Designing a minibinder for a pyridoxamine 5'-phosphate oxidase N-terminal domain protein

The target is a pyridoxamine 5'-phosphate oxidase N-terminal domain-containing protein from Candidatus Schekmanbacteria, possibly one domain of it.

Target sequence: MARITVTRTSDRLKKALDNAGIKLKENLTPESAEKAITEFISENNVLHLATSRNNIPRCTPLEYKHKGLNLYVFSEGGAKIAFIRENPNVAVSIASPYNPKENFFGARGLQIWGKAKIYARFKERDEFKATVKKLGIDETRFPPDINFKIIVIEPEKIKYRDTRNGYRGITWFKD

Starting 72-residue binder: MSRSLRRLIERIRRIINADRLLSDRELDELIRRLFEAMRNEGFDDDSFESSQLMMLIIRLIENNERLKRRRR

The predicted pose of the binder on its target:
């Protein structure tokens, strides 16, 4: 059962928001938070995936698909796959560019903490097939000799900020 | 990026943007050619270029399936 917390607004920040004409959203629920986060995810096309192995981090920019809050990355391979197989703990950031000189409160972004799974076409066959079907992708169009991998990112915690649109700071928890 | 890969990418972009429905044969051939060109370029699997090209293939497949459903 998902739950949320909302960042407390200091008196100083309240004054700054009033001066900027920003109205914060009221009565946020887990459902309305998930909708807002999903919309932000759908408005972007690049995530930054953080993985680690033996205290060595990697951060990789990747294009993605999503279904609800889950993120999906298609890849032929690479070190990111090996890192995830050894350590499934991942973080993700997605941020939209803005100009702080013109729009101080224009920053929009999220941070995800969660688990990643690897579904390799030839090893995790059933999971791979189910996933591409869920995403509306006809697997038979992939060359039959290529072992594609899907990185499935499942959030456990999401921090989301979009102050201009009324989201001062939301922390979403899967449980 | 080679001249041949750039031409192939632009061809695929035009197909998607024009909502041009491909036969199964045409679709499979374009996907095969793109993968062959990617391997000939030697892009690192961790590169952003590899991610972009993988997503272009996904978009081509999705768009063609969408167009098929509309024609019934």

The site spans target strands carrying V46, P61, L62 and F74, a loop around E76, and the stretch from G136 to F148. The binder meets it with its second and third helices and the loop between them. All structures and binding changes here are computational predictions, not measurements. Each candidate is built from, and compared with, the best design so far, the incumbent.

1. What does I31L/I58E do in helices 2 and 3, where I31 touches target R141 and P143, and I58 rests against target F74, I137 and F142? The candidate ranks far lower. No reliable bound arrangement emerges. Burying a charge among hydrophobic side chains is a likely cause, though the substitutions are not separated.

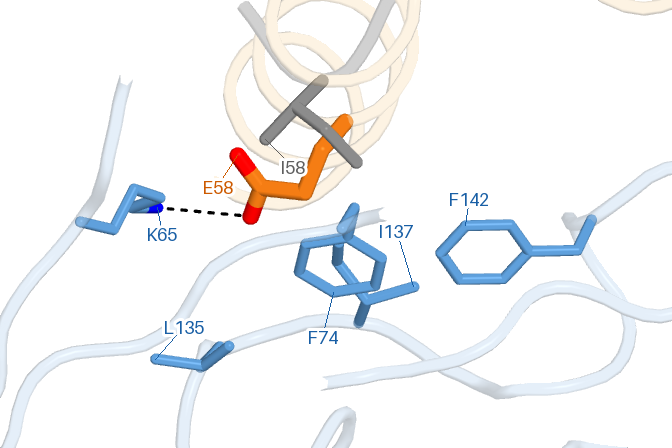
I58E amid target F74, I137 and F142, with the old side chain gray, the new one orange and target residues blue. Throughout, dashed lines are the polar contacts of just the one model drawn; the text goes by what most predictions agree on, which may be fewer bonds.

2. N64, in helix 3, has no lasting target contact, so how does N64D fare? It ranks about the same. D64 forms a salt bridge with target R141 while binder D28 loses its own, suggesting an even trade.

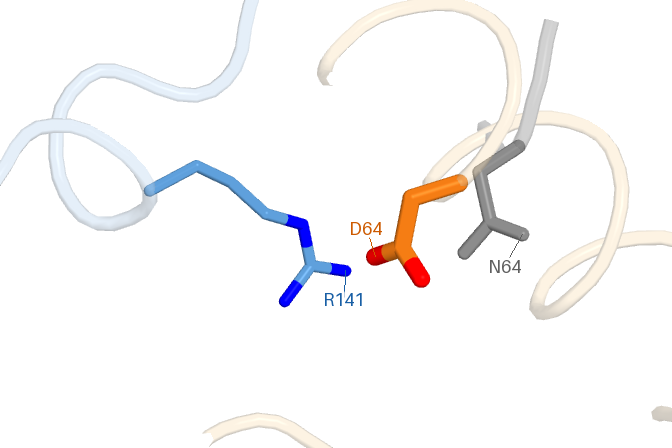
N64D and target R141.

3. What happens when I31W puts a larger side chain beside target R141 and P143? The ranking falls sharply. W31 hydrogen-bonds to the target's R141 backbone and touches F142, P143 and F148. These contacts do not explain the fall; the ring may be too bulky.

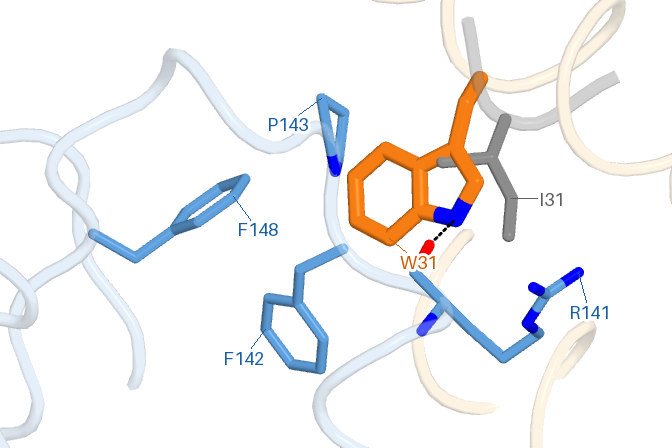
I31W with target R141, F142, P143 and F148.

4. How does D28H/S50H compare, given that D28 in helix 2 pairs with target R141 and S50 in helix 3 has no steady partner? It ranks better and becomes the incumbent. H28 hydrogen-bonds to the backbone of target T140 and R141 and lies against F142, P143 and P144; H50 hydrogen-bonds to target E76. Histidine offers both a flat surface and polar nitrogens, which may help at either position.

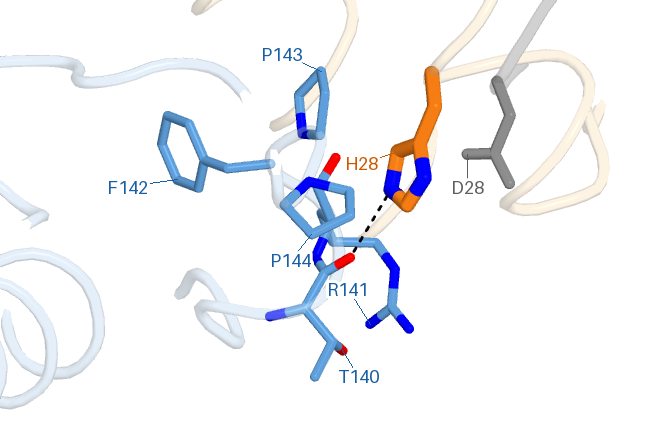
D28H beside target T140 through P144.

5. On the target, helix 2's F35 touches E76, I146 and F148, while helix 3's F48 touches V46 and P61, and M55 lies along E63 through K65. What follows from F35L/F48M/M55I? The ranking holds about level. L35 and I55 keep those partners, and M48 trades target V46 for E63. Small effects could be cancelling.

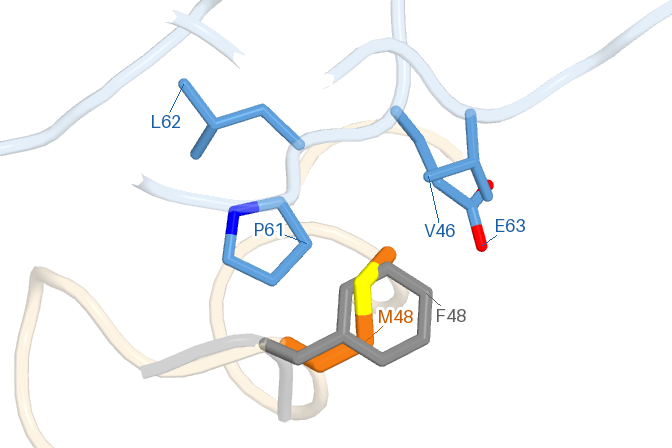
F48M with target V46, P61, L62 and E63.

6. H28 follows target T140 through P144, so what does H28M change? The candidate ranks worse. Methionine still touches target R141, F142 and P143, but its side chain cannot supply histidine's hydrogen bonds, a plausible reason for the loss.

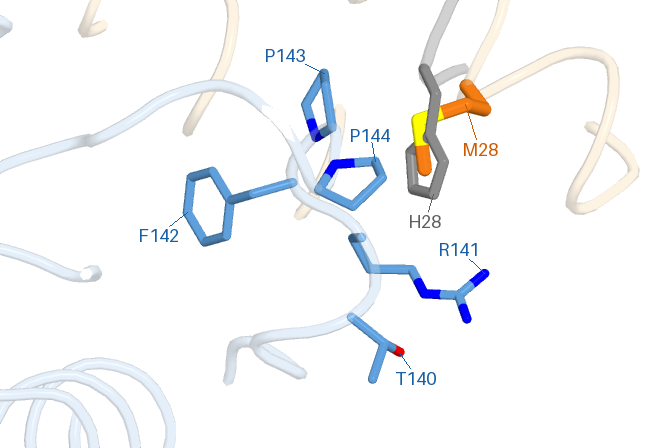
H28M beside target T140 through P144.

7. Where does M55R/I61M land, with M55 along target E63 through K65 and I61, also in helix 3, against target I137, R141 and F142? It ranks lower. M61 adds target F148, but R55 loses target Y64 and sits near the positive target K65. Repulsion may contribute, although neither substitution is tested alone.

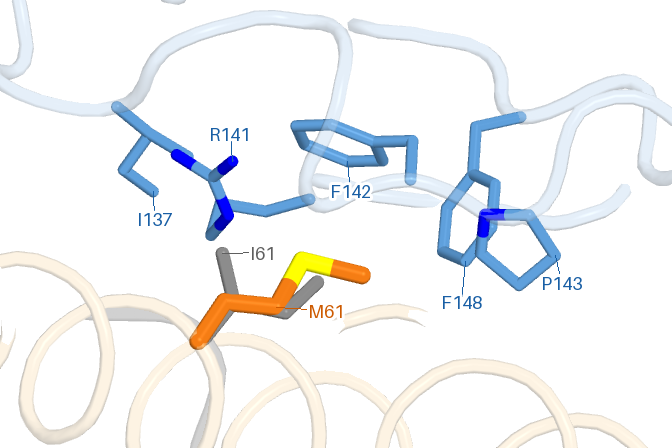
I61M with target I137, R141, F142 and F148.

8. M54, mid-helix 3, nestles against target F74, S75 and F148; what is the effect of M54Q? This one ranks worse. Glutamine keeps F74 and S75 but loses F148, and its polar amide probably suits this aromatic patch less well.

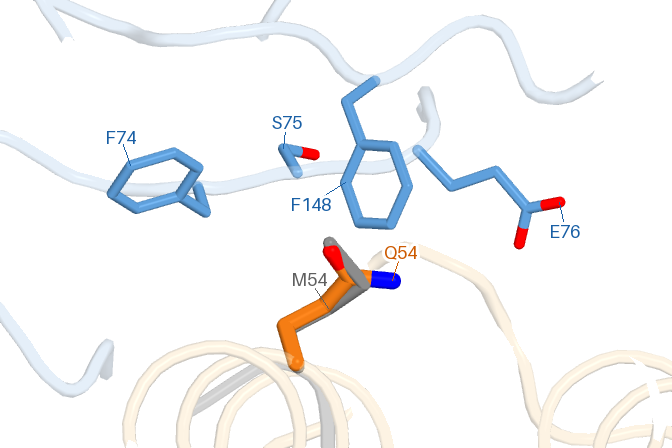
M54Q with target F74, S75, E76 and F148.

9. In helix 3, S51 touches target L62 and hydrogen-bonds to the E63 backbone, I58 meets target F74 and F142, and E62 pairs with target K65. How does S51T/I58V/E62Y do? It ranks far worse. T51 loses the hydrogen bond, V58 loses F142, and Y62 exchanges the salt bridge for a hydrogen bond to the target's L135 backbone. Any of these could be costly.

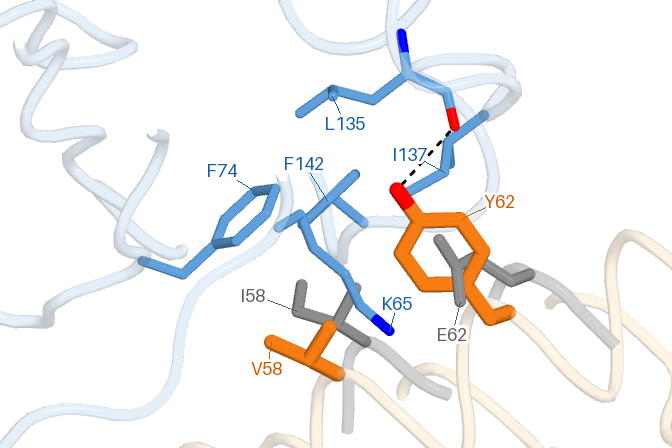
E62Y and I58V with target K65, F74, L135, I137 and F142.

10. What about L27F/I31V in helix 2, where L27 touches target R141 and I31 touches target P143? The candidate ranks much lower. Both new residues contact P143, while binder H28 loses its hydrogen bonds to the target backbone. The pair may disturb how this helix sits.

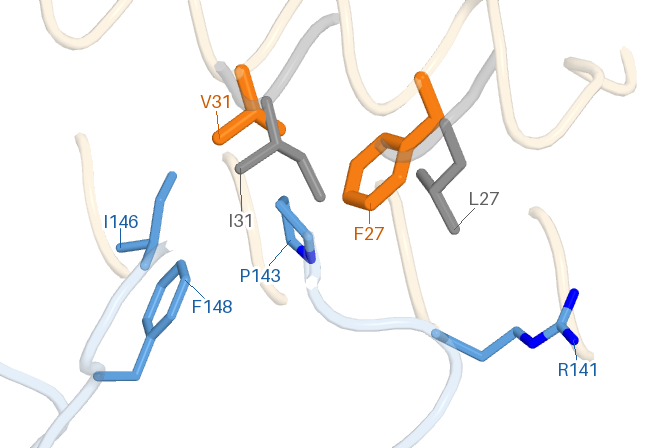
I31V and L27F with target R141, P143, I146 and F148.

11. F48 covers target V46 and P61, while E65, late in helix 3, pairs with target R141 and hydrogen-bonds to the D138 backbone. What comes of F48E/E65K? A steep drop in rank follows. E48 has no stable contact, and binder K65 keeps only a new hydrogen bond to the target's G136 backbone. Lost hydrophobic cover and the charge reversal are both suspects.

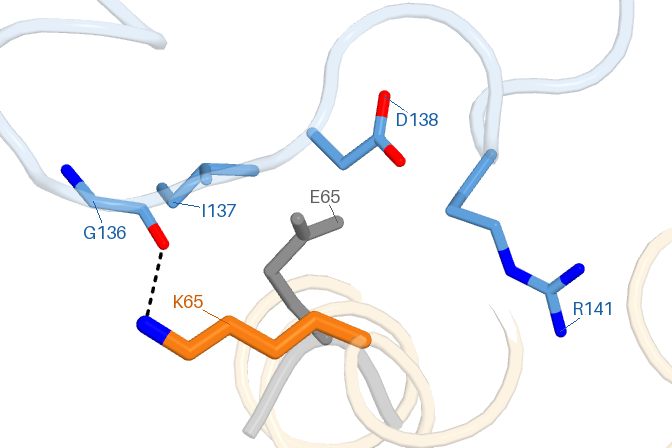
E65K with target G136, I137, D138 and R141.

12. What does F35L do alone, at the position facing target E76, I146 and F148? It ranks higher and is the new incumbent. Leucine keeps the same partners, so the contacts do not explain the gain, though a smaller side chain may fit more easily. The other substitutions in candidate 5 apparently offset it.

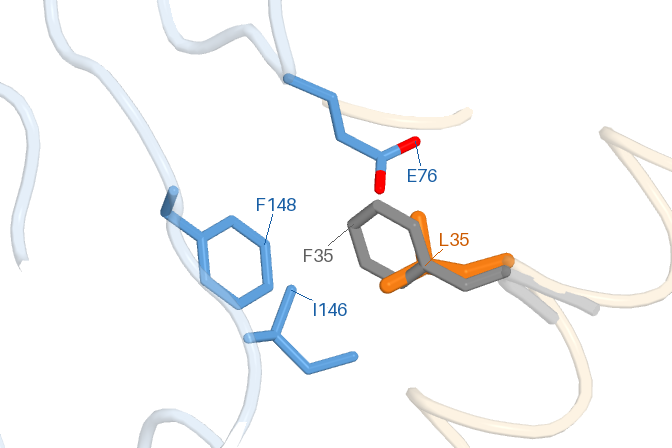
F35L with target E76, I146 and F148.

13. How does E65Q affect a residue that pairs with target R141 and hydrogen-bonds to the D138 backbone? The rank is essentially unchanged. Q65 gives up the salt bridge but bonds to the backbones of both target G136 and D138, which may compensate.

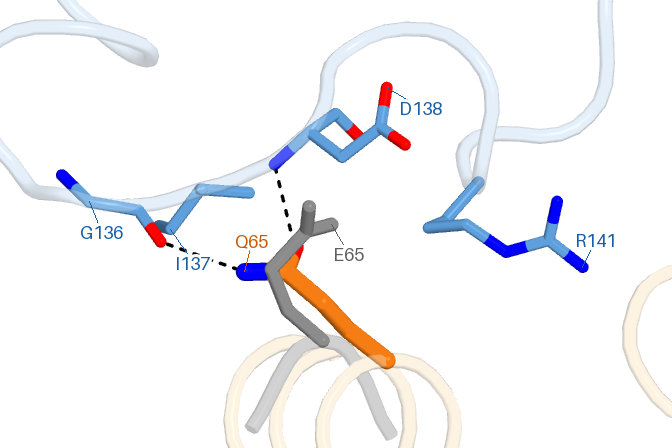
E65Q with target G136, I137, D138 and R141.

14. H28 lies along target T140 through P144, F48 covers target V46 and P61, and R69 in helix 3 hydrogen-bonds to the target's G136 backbone. Where does H28R/F48L/R69G rank? It ranks lower. L48 adds target L62, G69 loses contact, and R28 loses target F142 and P144 while sitting near the like-charged R141. Repulsion, or glycine's tendency to loosen helices, could be responsible.

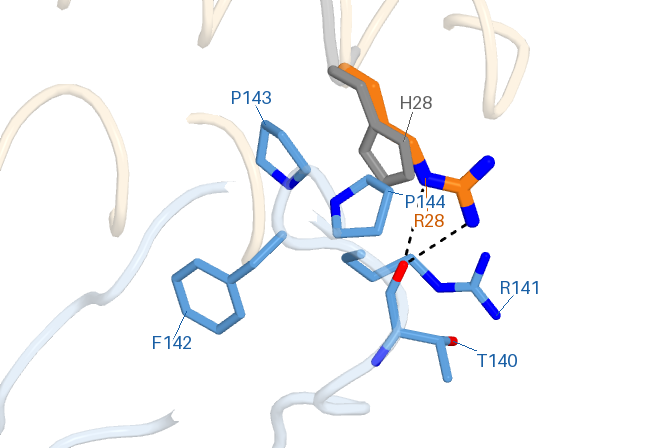
H28R beside target T140 through P144.

15. What does F48V do to the contact with target V46 and P61? The candidate ranks far worse. Valine only grazes P61, and binder D46 loses its hydrogen bond to the target's K80 backbone. Valine is probably too short to cover this patch.

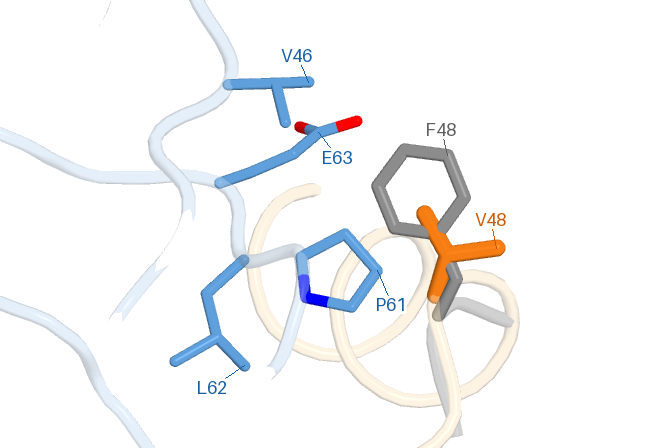
F48V with target V46, P61, L62 and E63.

16. R69 hydrogen-bonds to the target's G136 backbone, so how does R69K compare? The two rank about equally. Lysine only brushes G136, suggesting that this peripheral bond contributes little.

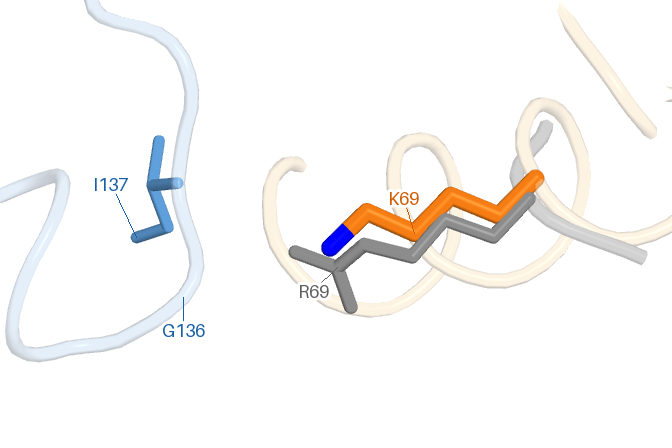
R69K with target G136 and I137.

17. R39 in helix 2 pairs with target E76, the loop's D45 sits near that same acid, and S51 hydrogen-bonds to the target's E63 backbone. What does R39Y/D45A/S51M yield? It ranks much worse. Y39 loses contact, A45 retains its backbone bond to target K80, and M51 touches target T60 and L62 without serine's hydrogen bond. The lost polar links may outweigh any relief from repulsion.

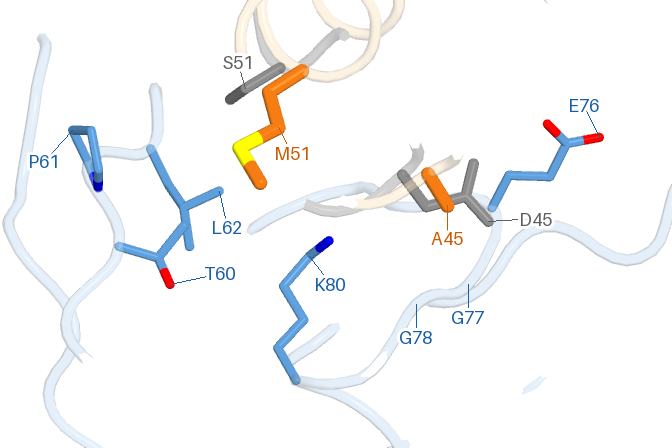
D45A and S51M with target T60, L62, E76, G77 and K80.

18. With D45 near target E76, F48 on target V46 and P61, and E65 paired with target R141, how does D45K/F48L/E65Q fare? It ranks better and becomes the incumbent. K45 lies against E76, removing a like-charge pairing; L48 adds target L62; and Q65 bonds to the target's G136 and D138 backbones. Since E65Q alone made little difference, the gain may come from positions 45 or 48, or from the combination.

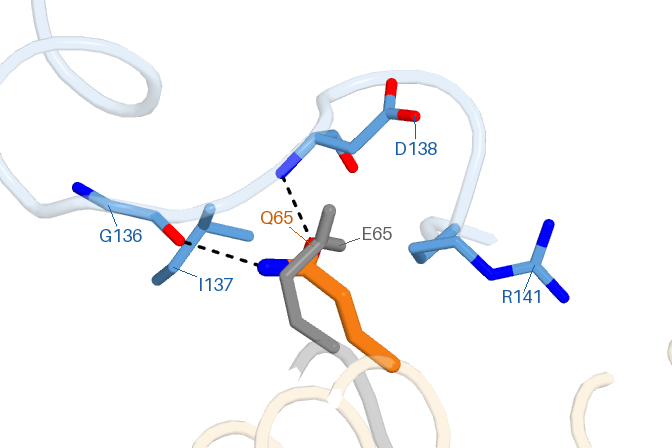
E65Q alongside target G136, I137, D138 and R141.

Candidate 18 is the best overall, carrying D28H/F35L/D45K/F48L/S50H/E65Q. It ranks far higher than the start, with a confidently predicted interface.

Final sequence: MSRSLRRLIERIRRIINADRLLSDRELHELIRRLLEAMRNEGFDKDSLEHSQLMMLIIRLIENNQRLKRRRR

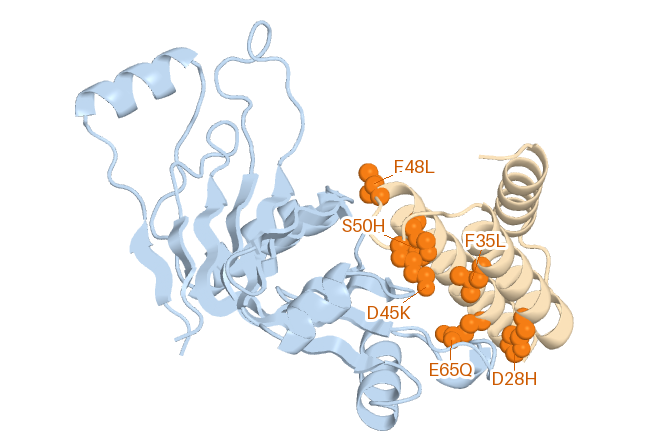
The final complex, with the target pale blue, the binder pale orange and side chains that differ from the start as orange spheres.

The predictions favor a hydrophobic center: binder M54, I58 and I61 against the target's F74, F142 and F148 patch, isoleucine at 31 against target P143, and leucine at 35 against target I146. Position 48 appears to need a hydrophobic side chain long enough to cover target V46 and P61, such as leucine or phenylalanine.

Around that center, they favor histidine at 28 along the target's R141 backbone, and R39, K45 and H50 around the acidic target E76, though these three are never tested singly. The best design also keeps binder D46 paired with target R58 and K80, S51 bonded to the target's E63 backbone, and E62 paired with target K65. Position 65 accepts glutamate or glutamine, and 69 arginine or lysine.

The clearest things to avoid are tryptophan at 31, methionine at 28, valine at 48 and glutamine at 54. Combined substitutions also caution against acids at 48 or 58 and positive charges at 28, 55 or 65.